# Mutating a minibinder against a bacterial endoribonuclease

The target is a bacterial endoribonuclease.

Target sequence: MQKEIVYSDRAPEPGPYSQAIKYGNLVFVSGQTSDDPVTHEPVKDSVASQTQRILTHIQYILEAAGSGLEKVLKVNVYLSEWEHKKEMNTVYQKFFPHDPPARIAMAVKGLDAGLDVEIDCIAGC

Starting binder: SKDQADILEVQQRTEAVLAKLEASGEDYEKEIKVLKRLIKRAKRMIERLKSAPPDAKELIEQARSLKEMFTKYLDKVEAQ

Backbone model:
């Protein structure tokens, strides 16, 4: 069984890594940040807007893998400040309204480009 | 296909805008980087469309989204 590289033109171009890897019936999605999918410029607006953008990128990547948000099993959330968790959750719950995946959320020393939210996930397909 | 032709048209427009900016003598370093990346993405999309089955719904949606995003960016660049 061989890994498959997942790529969506609707999400930001990846760096020296794949947007996601599909292996068997699992999809491993790289950490997504609040980047413009065309220019790759970071967009540091509200935590809610950053979260919306990130989860939209993840949705497109999952769709390219033959998956979807409803098939997400585990989510990791990384925050620049713990105080951002409440605002992040207001958007997060709109993307996972039913049978939400397992999750961990934590504050980290810093995120790329001084952004406030980064999210990765593992999904089935 | 129509989607292949549309992406090729966007690729060619992107190449024309890139050539104009490179010839201008002005500092468009950021825009030039983006335009070069868009050309690479357009070429990759054309190859994916050529090798895909005709009912590749997600790929077609990606192609149409790519056309829209590139057109919007090119309109912005040409307006400045």

All structures and binding outcomes here are computational estimates, and none has been measured.

## Step 1: R41→A

What happens if the binder's R41, on helix 2, shrinks to alanine?

Prediction: Binding weakens greatly. R41 forms salt bridges with target D9 and E13 and hydrogen bonds to the backbone of D9 and P37. Alanine's methyl group can do neither, which probably explains why the model finds no reliable pose.

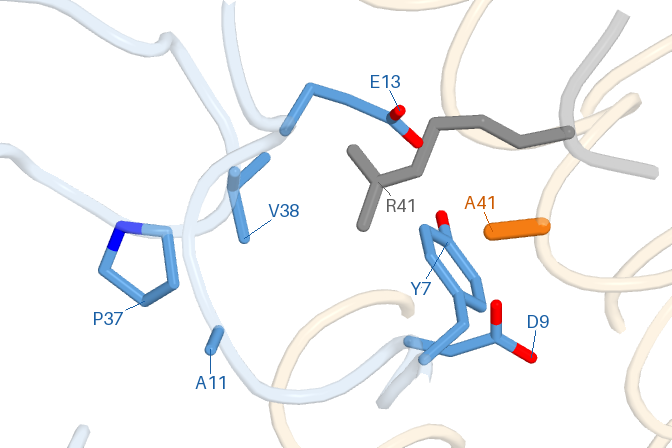
R41→A, with the old side chain in gray, the new in orange, and target residues including D9, E13 and P37 in blue. Each close-up shows one of several predicted models, with close polar atoms joined by dashes; the text goes by what most predictions agree on, which may be fewer bonds.

## Step 2: Q62→E

Can glutamate stand in for glutamine on helix 3?

Prediction: The effect is negative. Binder Q62 rests against target S8 and R10 and hydrogen bonds to the D9 backbone. Glutamate keeps the shape but replaces a hydrogen-bond donor with a charge that D9 may repel. The variant's placement is uncertain.

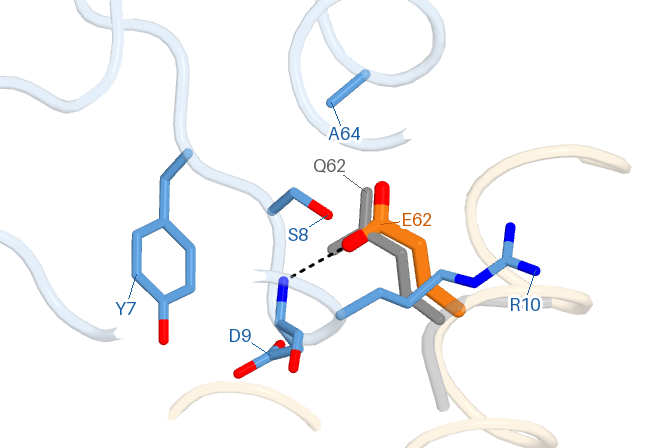
Q62→E beside target S8, D9 and R10.

## Step 3: Q62→I

What about isoleucine at the same position?

Prediction: This variant is also less likely to bind, and has no clear pose. Isoleucine is uncharged, so repulsion cannot explain both results. The shared loss is glutamine's amide, suggesting that its bond to the target backbone matters.

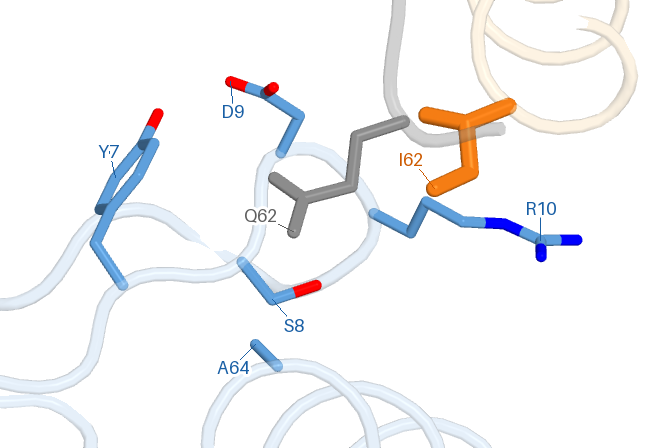
Q62→I beside target S8, D9 and R10.

## Step 4: R48→E

How does the complex respond to a charge reversal late in helix 2?

Prediction: It is strongly destabilized. Binder R48 pairs with target D9, and glutamate would turn that attraction into repulsion. The model no longer settles on a docked arrangement.

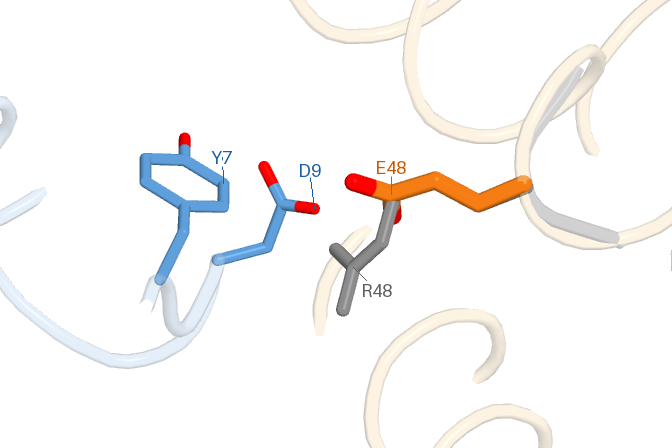
R48→E, laid onto the earlier pose, near target Y7 and D9.

## Step 5: M69→Y

Does an aromatic ring suit position 69 on helix 3?

Prediction: The mutation is highly damaging. Binder M69 lies against target V38. A rigid, bulky tyrosine may not fit where flexible methionine does, though without a trustworthy pose a clash is conjecture.

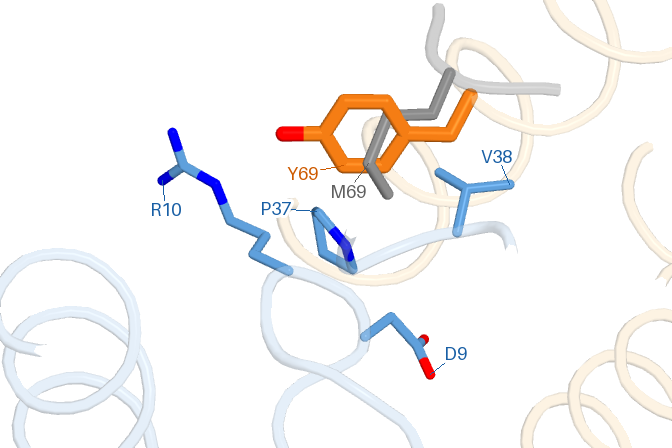
M69→Y near target P37 and V38.

## Step 6: R48→K and E58→A

What comes of pairing lysine on helix 2 with alanine on helix 3?

Prediction: Binding weakens, and the pose becomes doubtful. Lysine keeps the charge that R48 offers target D9, but with less reach. Alanine removes both E58's like-charge encounter with target E63 and its packing there. Either mutation could be responsible.

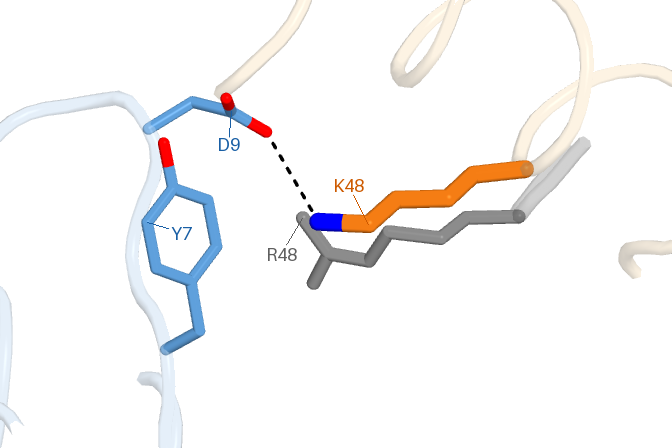
R48→K near target Y7 and D9.

## Step 7: R41→K

Can lysine do the work of the binder's R41?

Prediction: The effect is negative, with no dependable pose. Lysine could still attract target D9 and E13, but probably cannot match the way arginine's broad guanidinium group also bonds to two backbone sites.

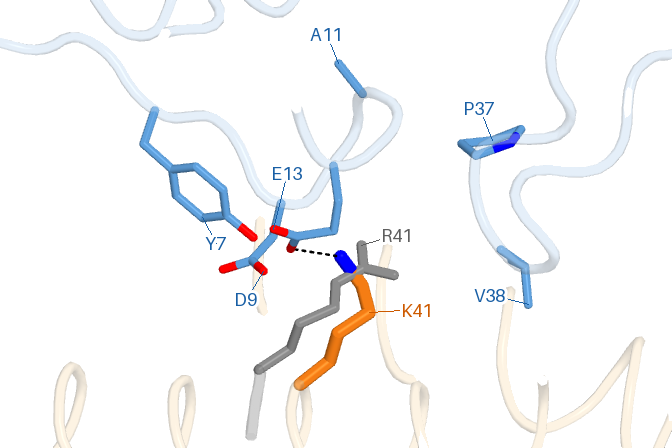
R41→K among target D9, E13 and P37.

## Step 8: V34→D

What does aspartate do in place of valine on helix 2?

Prediction: The design is far less likely to bind, and its docking is unresolved. Binder V34 sits against target T39. Aspartate would put a water-loving carboxylate into a packing contact, which is plausibly costly.

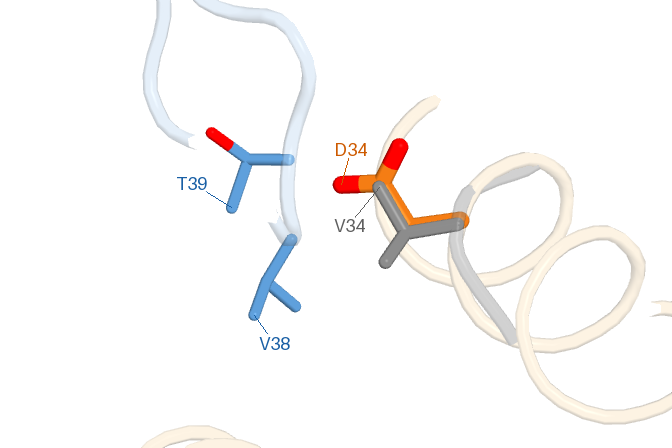
V34→D, laid onto the earlier pose, near target V38 and T39.

## Step 9: E58→T

How does threonine fare at the binder's position 58?

Prediction: Binding weakens sharply, with no reliable placement. E58 touches target E63 despite their like charges, so a neutral residue might seem helpful. The contacts do not explain the result, though threonine's β-branch may suit helix 3 poorly.

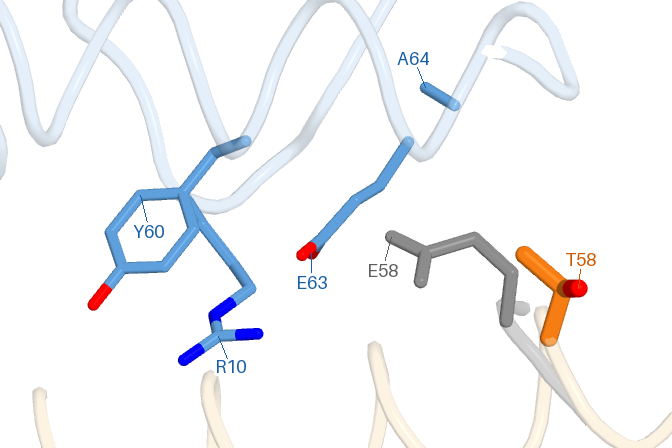
E58→T near target E63 and A64.

## Step 10: R44→Y

Can tyrosine take over position 44 on helix 2?

Prediction: The complex is greatly destabilized. Binder R44 lies against target Y7, hydrogen bonds to it and forms a salt bridge with E13. Tyrosine cannot supply that ion pair, which may be why no convincing pose emerges. The starting design is still the running best.

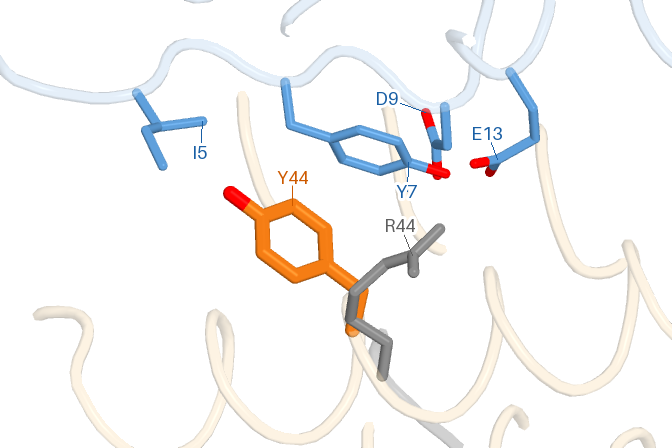
R44→Y near target Y7, D9 and E13.

## Step 11: E61→D

Does it matter if an acidic side chain on helix 3 loses one carbon?

Prediction: Binding strengthens. Both glutamate and aspartate only graze target R10, but binder S65 gains a hydrogen bond to it. The shorter side chain may let R10 settle toward S65. E61→D joins the running best.

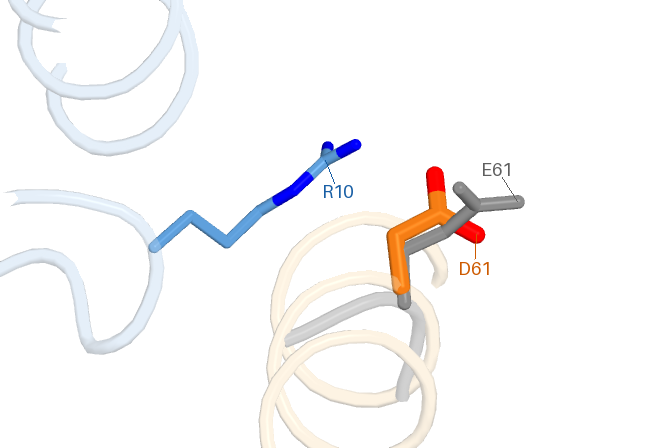
E61→D beside target R10.

## Step 12: R41→E

With D61 in place, what follows from reversing the charge at position 41?

Prediction: The effect is strongly negative, and the model cannot place the binder with confidence. Glutamate would face the acidic target residues D9 and E13, and could not donate R41's hydrogen bonds to the target backbone.

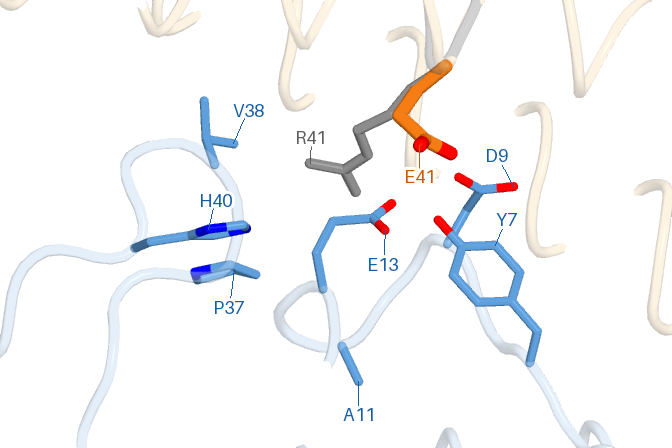
R41→E, laid onto the earlier pose, among target D9, E13 and P37.

## Step 13: R41→K

And how does lysine at 41 fare alongside D61?

Prediction: It is very damaging relative to the running best, and the pose is again uncertain. Removing, reversing and retaining the charge have all lost ground, which points to arginine's particular geometry against target D9 and P37.

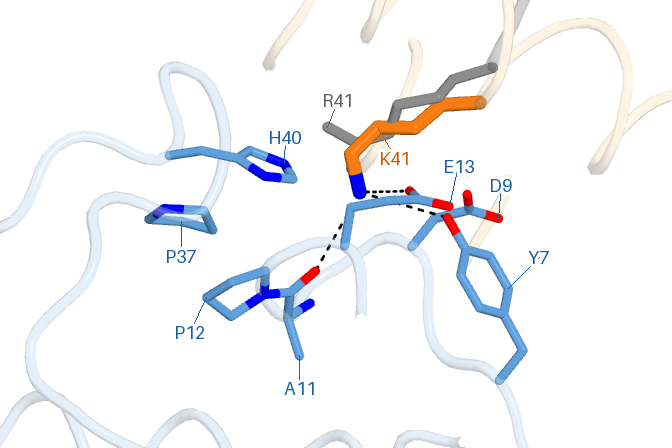
R41→K among target D9, E13, P37 and H40.

## Step 14: R37→S

What if R37, one turn earlier on helix 2, becomes serine?

Prediction: The mutation is advantageous. Binder R37 leans on target H40, with no salt bridge to lose, while serine only brushes it. That may explain why the swap is tolerated, but not why it helps. R37→S is carried forward.

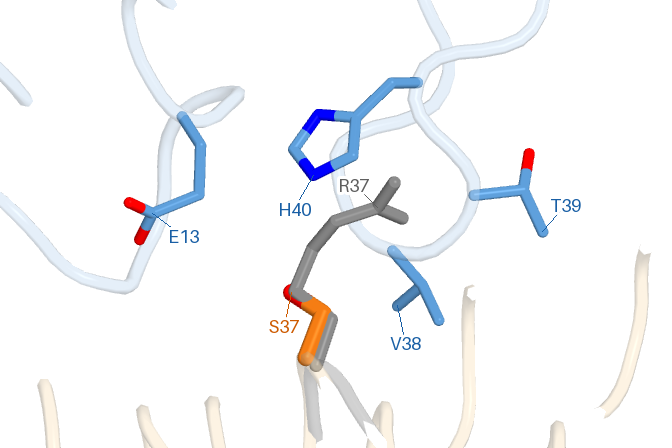
R37→S near target T39 and H40.

## Step 15: L38→V

What is the effect of a smaller hydrophobic residue at position 38 on helix 2?

Prediction: The complex is stabilized. Binder L38 presses against target V38. The new valine scarcely reaches that residue, but binder V34 now packs against it, so trimming may let neighboring surfaces fit better. L38→V enters the running best.

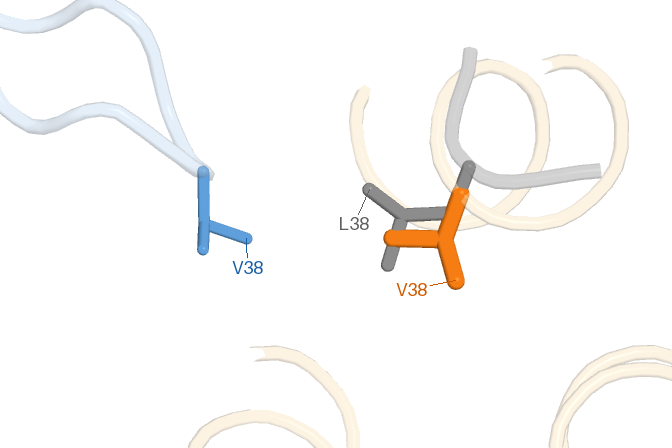
Binder L38→V beside target V38.

## Step 16: Q62→I and F70→W

How do isoleucine and tryptophan work together on helix 3?

Prediction: Binding is much less likely, with no well-defined pose. Isoleucine cannot make Q62's hydrogen bond to the target D9 backbone, and tryptophan may crowd the spot where F70 meets target V38. Q62→I was unfavorable alone in the starting design, but tryptophan's share is unknown.

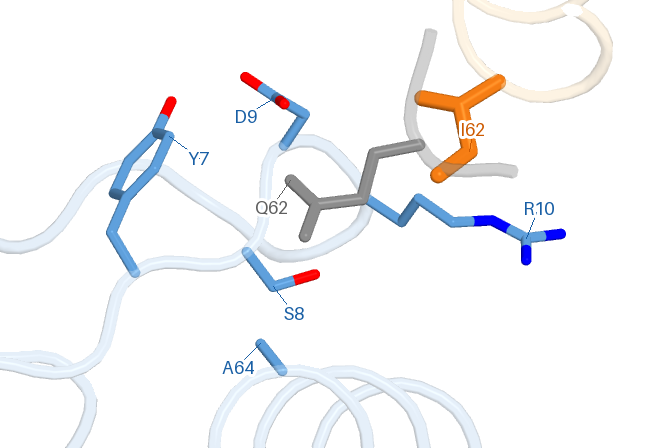
Q62→I near target S8, D9 and R10.

## Step 17: R44→I and Q62→L

What if two polar residues, one each on helices 2 and 3, turn hydrophobic?

Prediction: Binding weakens greatly, and the docking is unclear. In the running best, R44 hydrogen bonds to target Y7 and pairs with both D9 and E13, while Q62 bonds to the D9 backbone. Hydrocarbon side chains can replace none of these bonds, although the two effects cannot be separated.

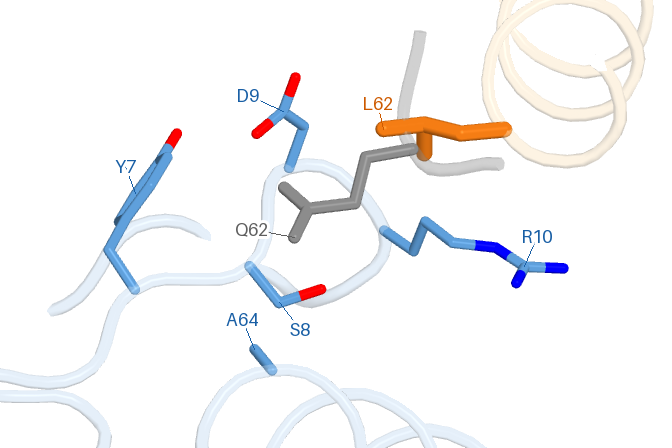
Q62→L near target S8, D9 and R10.

## Step 18: K30→L and L66→M

What do leucine on helix 2 and methionine on helix 3 bring?

Prediction: The pair is severely damaging and yields no credible pose. Leucine cannot keep binder K30's salt bridge with target E41, and methionine may disturb the fit of binder L66 against target D9. Neither is tested alone.

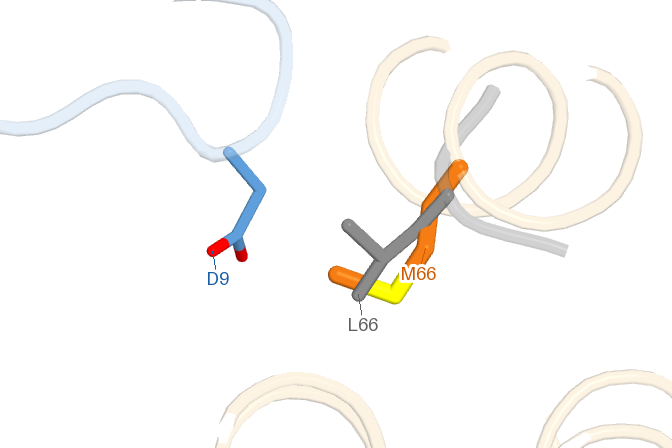
L66→M beside target D9.

## Step 19: S37→R and E58→N

What happens when arginine returns to position 37 and asparagine takes position 58?

Prediction: The effect is positive, and both mutations are kept. Binder S37 has no consistent target contact by this point, whereas R37 rests on target H40. E58 packs against target E63 and A64, while N58 only skims them and removes the like charge. Binder R41 loses its salt bridge with target E13, yet regained packing, reduced repulsion or both may outweigh that. Charge removal is no general rule, since E58→T was unfavorable.

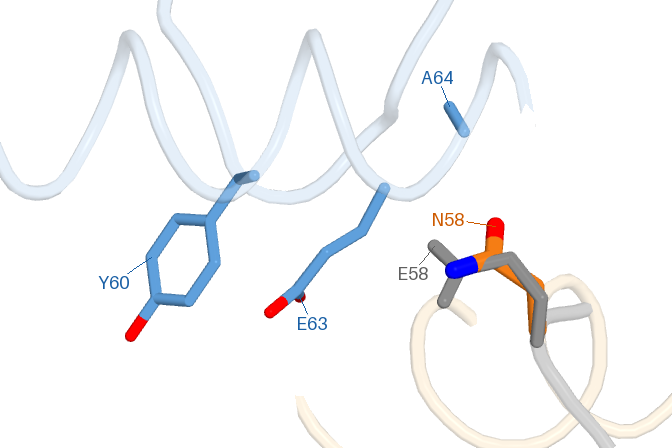
E58→N near target E63 and A64.

## The best design

The overall best carries L38→V, E58→N and E61→D, with R37 restored. It has a confidently modelled interface and is predicted to be far more likely to bind than the start.

Final binder: SKDQADILEVQQRTEAVLAKLEASGEDYEKEIKVLKRVIKRAKRMIERLKSAPPDAKNLIDQARSLKEMFTKYLDKVEAQ

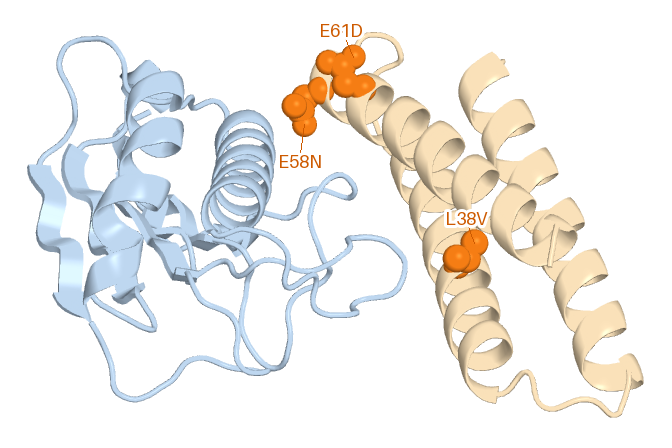
The final complex, with the target in pale blue, the binder in pale orange and side chains that differ from the start as orange spheres.

## What does this target want from a binder?

The predictions favor arginines on helix 2 facing the target's acidic loop. Binder R41, R44 and R48 all form salt bridges with target D9. R44 also engages target Y7 and E13, while R41 and R48 hydrogen bond to the target backbone. On helix 3, the model prefers glutamine at 62 to bond with the D9 backbone, and aspartate at 61, which accompanies a hydrogen bond from S65 to target R10.

Around the target's P37, V38 and T39, the favored surface is hydrophobic: binder V34, M69, F70 and Y73, with valine rather than leucine at binder position 38. At the margins, asparagine at 58 is favored together with arginine at 37, though neither earns separate credit.

The predictions argue against acids at binder positions 34, 41, 48 and 62, tyrosine at 44 or 69, threonine at 58, and hydrophobic substitutes for Q62. At position 41, even lysine is expected to weaken binding, so arginine's hydrogen-bonding shape appears to matter alongside its charge.